User: The target is profilin-1 (pfn-1) from Caenorhabditis elegans.

Target sequence: MSGWNAYIDTMTAAAPSIKRCAIVGAADGSVWARTEADNVFKASEEELKTFVALFNDVTQVPAKGADIEGVHYVVPRTEESLIFGKKENTGFFAVKTKSAVLIAVYEGPNEVAAQVRKAVESMQTYLNNAGY

Starting nanobody, numbered sequentially along its chain: QVQLQESGGGLVQPGGSLRLSCAASGFTFSTYDMYWVRQAPEKGLEWVSTISYSGSNTYYKDSVKGRFTVSRDNAKNTLYLQMNSLKPEDAAQYYCAKDYDILTGSFGEFAYRGQGTQVTVSS

Here is the predicted structure of the unmutated complex.
């Protein structure tokens, strides 16, 4: 997993308003890499397993919202491989690749949210093209 | 219409310092993350630094960490790059950008960047 930390560094450099992020296994939510130290991504194994399972049917997610790091988010919209969660001035974007789910928790206005989404989708495309 | 104008480049000796400025207009500067990117002659674009909309988070390419400092003044709609301990490999055209894709090494679809300012490092 040593190479996966480079993708975390790239995500935070690409979208500096990301506060915390992680790459987890799409099947079981196992953590492949995450932000550490002062910005540690803190989600339990049980929470991540539940979270990645949302991608099995994204159409159900807006009705119930989503939980990450013990925080409940309203989910105003989903796409086949993307979940957007919002709470006050914070939010998350999560995207699914062939093998993984990328989760980015950010803080900032809508313009920043759009920049975060672009960075997350660019990484999603990159990982899918690389076979992950 | 989005406008970005870089300034402050010039000729310095190795070990010298320069401070680049980027004046922004035509958009709400304080709500966007911003990027510094450089290009040496006949080379590709190289990401240098990123700063969050509020200025609270900054990131640097490894080769410039400790030497370069990115900052912003949202009241003046201006982005800065303080460059210290300059090396010959830092010589390049420097751009500020509203949009840059680090993974593909390219500006975004609309290429929102300035004209650039030249930094030359020679003895």
């Amino acid at each position: 997993m040593s190479g996966w930390n480079a993708y975390i560094d790239t995500m935070t450099a690409a979208a500096p308003s990301i506060k915390r992020c992680a790459i987890v296994g799409a099947a079981d939510g196992s953590v492949w890499a995450r932000t550490e130290a002062d910005n540690v991504f803190k989600a339990s194994e049980e929470e991540l397993k539940t979270f990645v399972a949302l991608f099995n049917d994204v159409t159900q997610v807006p009705a119930k919202g989503a939980d990450i790091e013990g925080v409940h988010y309203v989910v105003p919209r989903t796409e086949e491989s993307l979940i957007f969660g919002k709470k006050e001035n914070t939010g998350f974007f999560a995207v699914k690749t062939k093998s993984a789910v990328l989760i980015a928790v950010y803080e900032g206005p809508n313009e920043v949210a759009a920049q975060v989404r672009k960075a997350v989708e660019s990484m999603q495309t990159y990982l899918n093209n690389a076979g992950y | 219409q989005v406008q970005l104008q870089e300034s402050g480049g010039g000729l310095v000796q190795p070990g010298g310092s320069l401070r680049l400025s980027c004046a922004a207009s035509g958009f709400t500067f304080s709500t966007y993350d911003m990027y510094w990117v450089r290009q040496a002659p006949e080379k590709g674009l190289e990401w240098v630094s990123t700063i969050s909309y509020s200025g609270s988070n900054t990131y640097y390419k490894d080769s410039v960490k400790g030497r370069f400092t990115v900052s912003r003044d949202n009241a003046k709609n201006t982005l800065y790059l303080q460059m210290n301990s300059l090396k010959p490999e830092d010589a390049a055209q420097y751009y500020c950008a509203k949009d840059y894709d680090i993974l593909t090494g390219s500006f975004g679809e609309f290429a929102y960047r300035g004209q650039g300012t030249q930094v030359t490092v020679s003895s």

The structures and binding changes discussed here are computed predictions, not experimental observations.

In the first trial, is the nanobody's E109A/A111D variant worse at binding the target than the starting design?

Expert: No, it is predicted to be about equivalent. Neither CDR3 position has a stable contact with the target before or after, which may be why moving a negative charge between them matters little. The starting design remains the running best.

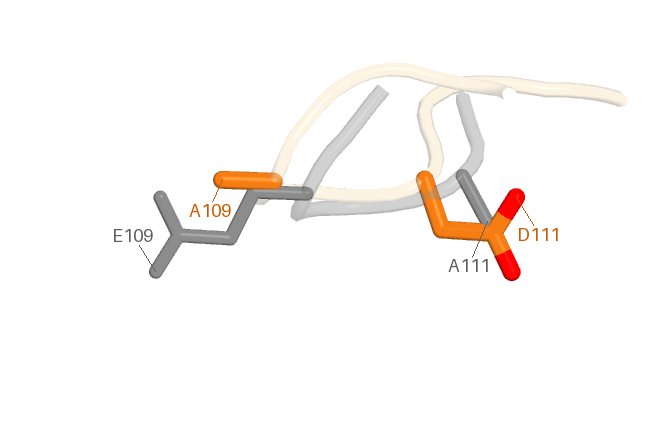
E109A/A111D, with no target residue near enough to draw; close-ups show old side chains in gray, new ones in orange and target residues in blue. In every panel, a dashed line is a polar contact in that particular model; only those that persist from model to model count as bonds in the text.

User: Evaluate S106K/A111D: better binder, worse binder, or equivalent?

Expert: A far worse binder, by prediction, so both replacements are dropped. Neither original residue steadily touches the target, and the variant cannot be placed on it reliably, so contacts offer no explanation. Since A111D is tolerated in the first trial, suspicion falls on the long, charged Lys106 in CDR3, though it is not tested alone.

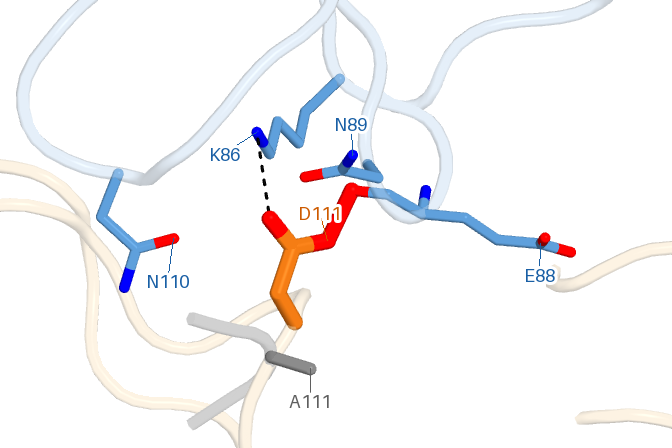
A111D, with the previous binder overlaid on the new pose, beside target Lys86, Glu88, Asn89 and Asn110.

User: Is the D99W variant a stronger or weaker binder than the running best?

Expert: Far stronger, as modelled. In CDR3, Asp99 forms a salt bridge with target Lys118, whereas Trp99 lies against Gln115, Lys118 and Ala119 on a target helix. The broad ring probably buries the alanine and the hydrocarbon parts of the longer side chains, gaining more than the charge pair provides. This variant becomes the running best.

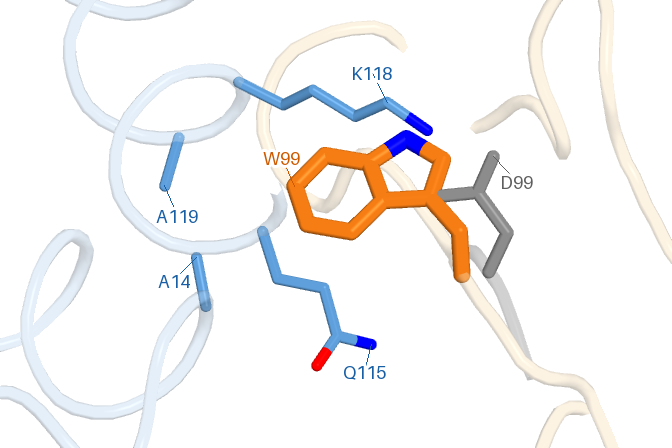
D99W among target Ala14, Gln115, Lys118 and Ala119.

User: Rate I102L: helps, hurts, or neutral?

Expert: Neutral, in the prediction. Either side chain at this CDR3 position rests on target Ala13 and Ala14, suggesting that this small nonpolar patch accepts both shapes. Binder Asp33 gains a hydrogen bond to the backbone of target Ser17 without evident benefit. The running best keeps Ile102.

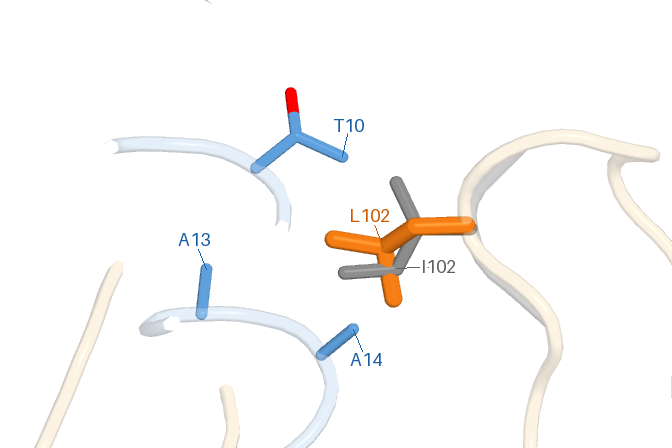
I102L beside target Thr10, Ala13 and Ala14.

User: Is the L103F variant worse at binding the target than the running best?

Expert: No, its computed binding is about the same. In CDR3, leucine and phenylalanine both sit against target Thr10, Ser122, Met123 and Tyr126, and the same extra hydrogen bond from binder Asp33 appears. Leucine seems to cover this helical surface adequately already, and the replacement is not kept.

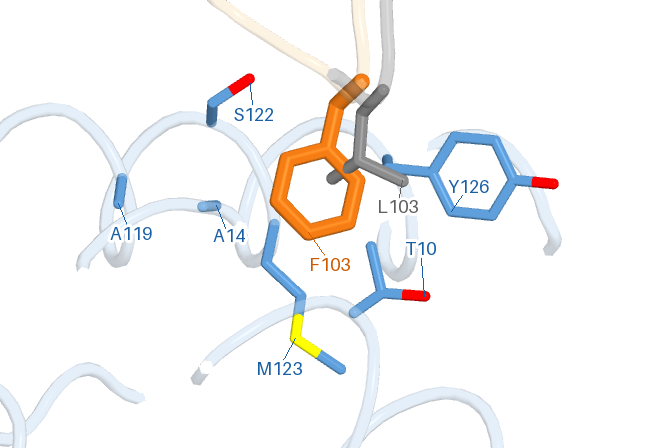
L103F with target residues including Thr10, Ser122, Met123 and Tyr126.

User: Evaluate Y59W/W99D/A111D: better binder, worse binder, or equivalent?

Expert: It is predicted to be a much worse binder. In the running best, Tyr59 of CDR2 covers target Thr12, Ala13 and Pro16, while binder Trp99 meets the helix around target Lys118. The variant has no dependable binding arrangement. Undoing the tryptophan gain probably contributes, but the effect of a larger ring at position 59 cannot be separated out. Nothing is carried forward.

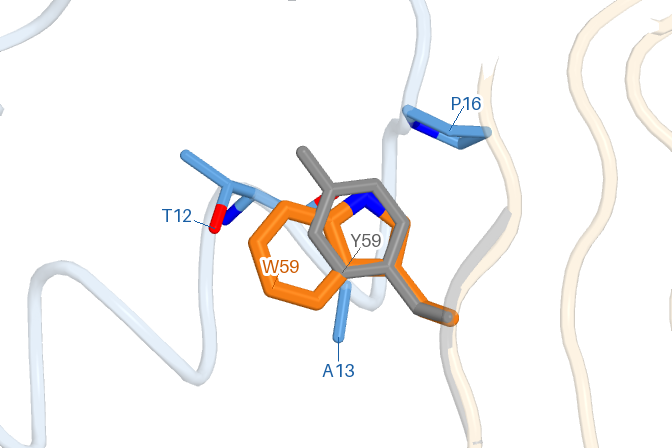
Y59W beside target Thr12, Ala13 and Pro16.

User: Is the K65R/A111D/Y112S variant a stronger or weaker binder than the running best?

Expert: Slightly stronger, according to the prediction. Framework position 65 and CDR3 positions 111 and 112 make no lasting target contact in either version, so the contacts do not explain the gain, and no single replacement can take credit. All three join Trp99 in the running best.

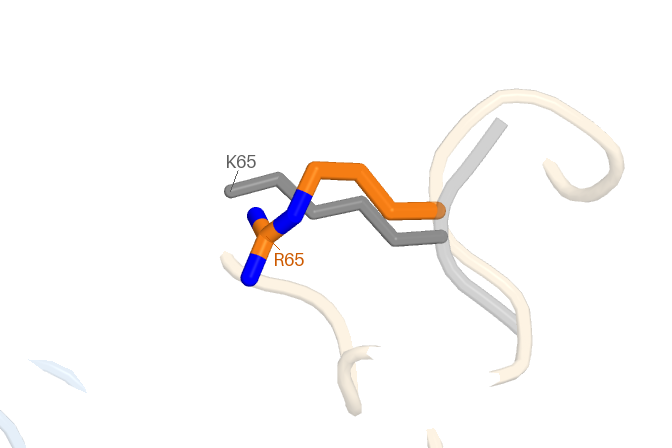
K65R, with no target residue close enough to show.

User: Rate S54T/R65K/T104S: helps, hurts, or neutral?

Expert: Neutral, as computed. Binder positions 54, in CDR2, and 65 have no steady partner on the target either way. In CDR3, Thr104 only grazes target Ser122; Ser104 loses that touch, and neighboring Leu103 also stops leaning on Ser122. That packing appears to contribute little. The running best is unchanged.

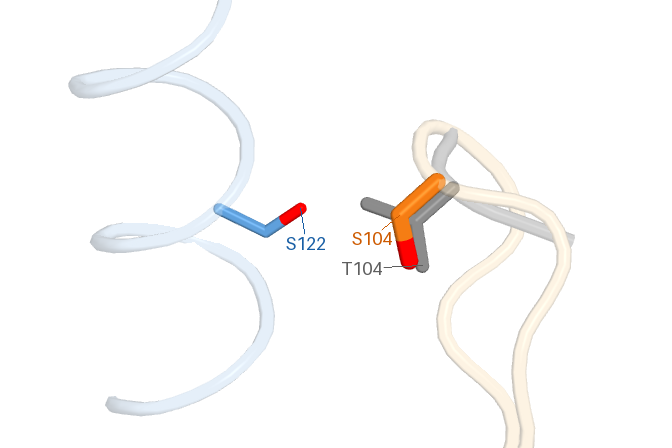
T104S near target Ser122.

User: Is the T28S/S54T/R65K variant worse at binding the target than the running best?

Expert: No, it is expected to bind about as well. These are conservative replacements in CDR1, CDR2 and the framework, and none of the residues, old or new, consistently reaches the target. They are not adopted.

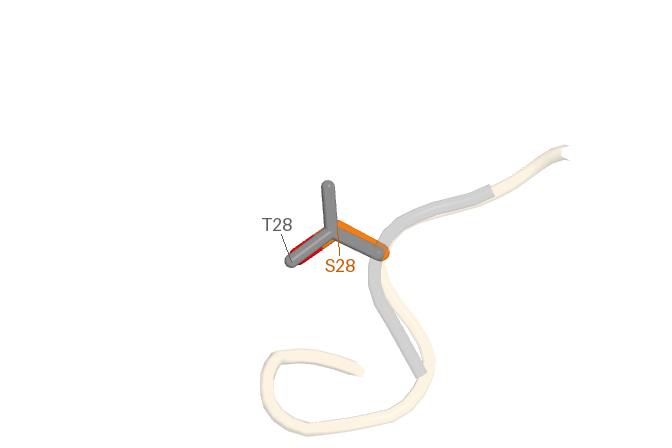
T28S, with no target residue within drawing range.

User: Evaluate S54T/R65K/Y100H: better binder, worse binder, or equivalent?

Expert: A far worse binder in the prediction, so the running best stands. None of these positions holds a target contact before or after. Elsewhere, binder Trp99 loses its packing against target Ala119, while binder Asp33 and Ile102 gain packing against target Gln115 and Thr10, respectively.

Because S54T/R65K appears in the two preceding neutral trials, Y100H is the likely cause. Tyr100 may support the CDR3 shape that seats Trp99, a job the smaller, more polar histidine could do poorly.

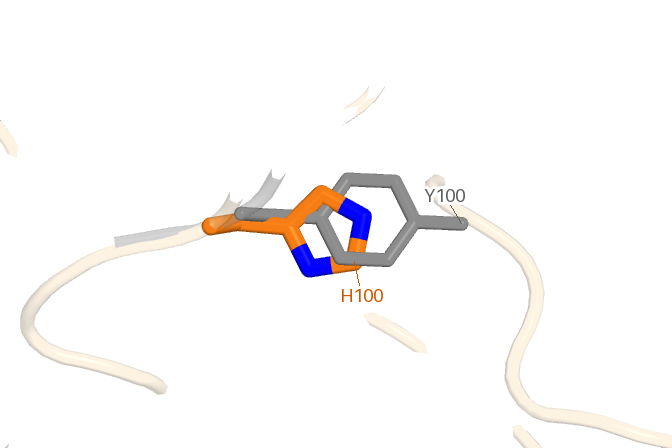
Y100H, with no target residue near enough to appear.

User: Is the S54T/R65K/I102L variant a stronger or weaker binder than the running best?

Expert: Neither; its modelled binding is about on par. Binder Leu102 again takes over isoleucine's contacts with target Ala13 and Ala14, and positions 54 and 65 remain unengaged. Binder Glu109 gains a salt bridge to target Lys118, with any benefit perhaps offset by the cost of shedding water from the charges. The variant is set aside.

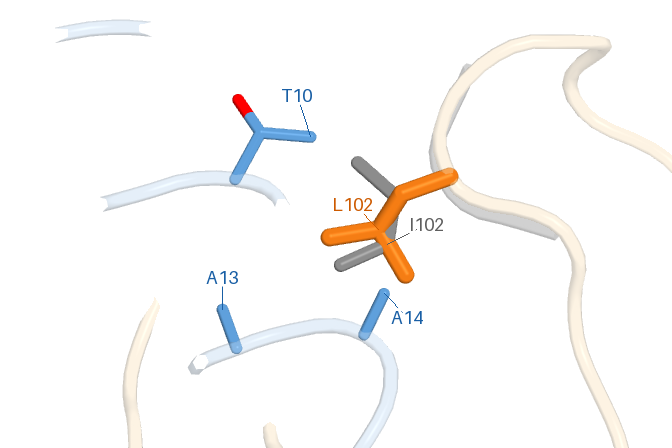
I102L alongside target Thr10, Ala13 and Ala14.

User: Rate S54T/T58K/R65K/L103F: helps, hurts, or neutral?

Expert: It is predicted to help slightly. Binder Phe103 touches target Thr10, Ser122, Met123 and Tyr126, just as leucine does, while positions 54, 58 and 65 lack stable target contacts in both versions. L103F alone is neutral in the earlier trial, so the gain could come from T58K in CDR2 or from the combination; the contacts do not settle it. All four replacements enter the running best.

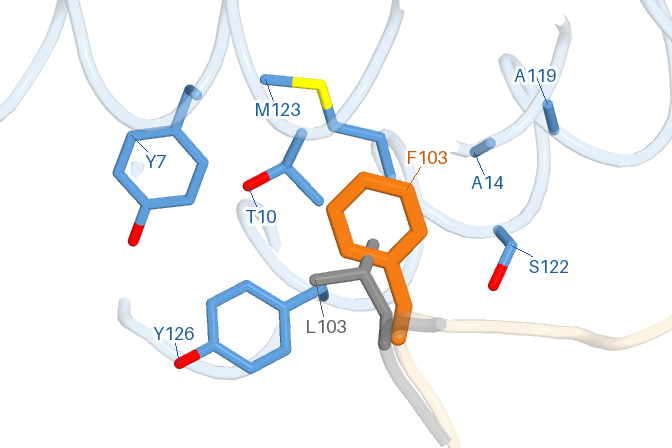
L103F amid target residues including Tyr7, Thr10, Ser122, Met123 and Tyr126.

User: Is the Y35L variant worse at binding the target than the running best?

Expert: Yes, it is predicted to be far worse. Tyr35 in CDR1 hydrogen-bonds to the backbone of target Ala14, and with leucine no trustworthy complex emerges. Leucine is shorter and has no hydroxyl, so losing that bond is a plausible cause, although the ring itself may also matter. Tyr35 stays.

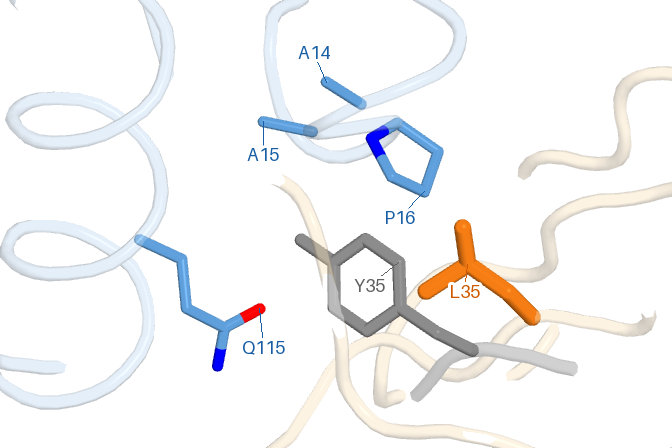
Y35L near target Ala14, Ala15, Pro16 and Gln115.

User: Evaluate T31Y/S52W/D101S: better binder, worse binder, or equivalent?

Expert: A much worse binder, as modelled, and it is not kept. In the running best, Thr31 of CDR1 meets target Pro109 and Glu111, Ser52 of CDR2 rests against target Pro16, and Asp101 of CDR3 hydrogen-bonds to target Ser122. The variant's placement is too uncertain to assign contacts. Large rings may crowd sites suited to small residues, and the shorter Ser101 may miss the hydrogen bond, but the trial cannot distinguish these effects.

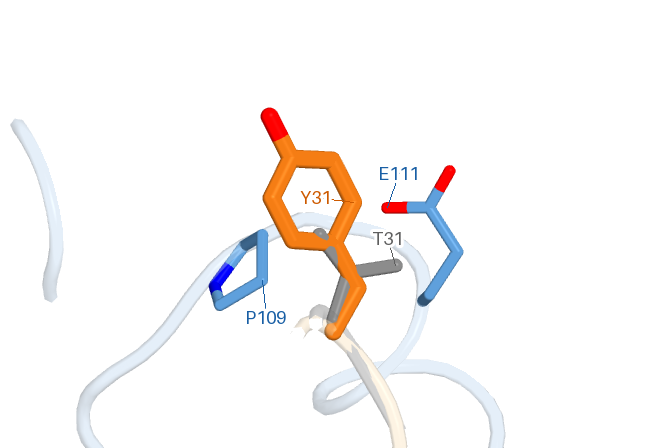
T31Y beside target Pro109 and Glu111.

User: Which design is best overall?

Expert: The design from the twelfth trial, which carries S54T/T58K/D99W/L103F/A111D/Y112S relative to the start. It is predicted to bind far better than the starting nanobody, and its interface is modelled with confidence.

Final sequence: QVQLQESGGGLVQPGGSLRLSCAASGFTFSTYDMYWVRQAPEKGLEWVSTISYTGSNKYYKDSVKGRFTVSRDNAKNTLYLQMNSLKPEDAAQYYCAKWYDIFTGSFGEFDSRGQGTQVTVSS

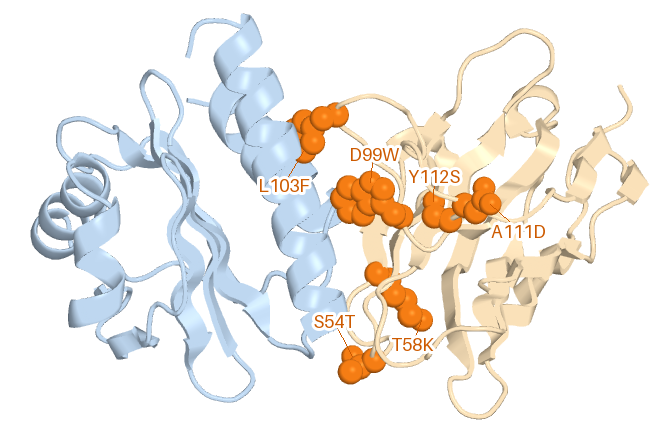
The whole final complex, with the target in pale blue, the binder in pale orange and side chains that differ from the start as orange spheres.

User: What does this target want from a binder?

Expert: The predictions favor nonpolar CDR3 side chains against the target's helices. The clearest preference is tryptophan over aspartate at binder position 99, facing target Gln115, Lys118 and Ala119. Binder position 102 accepts isoleucine or leucine over target Ala13 and Ala14, and 103 accepts leucine or phenylalanine beside target Met123 and Tyr126.

The favored design also keeps polar groups that hydrogen-bond to the target's backbone: binder Asp33, Tyr35, Thr50 and Asn57 reach target Ser17, Ala14, Ala13 and Pro16, respectively. Of these, only Tyr35 is tested. Binder Tyr32, Trp47, Tyr53 and Tyr59 supply aromatic packing.

The predictions argue against leucine at binder position 35 and probably against histidine at 100, even though Tyr100 has no steady target contact. More tentatively, because the evidence comes from combined replacements, they favor keeping 31 and 52 small, retaining Tyr59 and Asp101, and avoiding lysine at 106.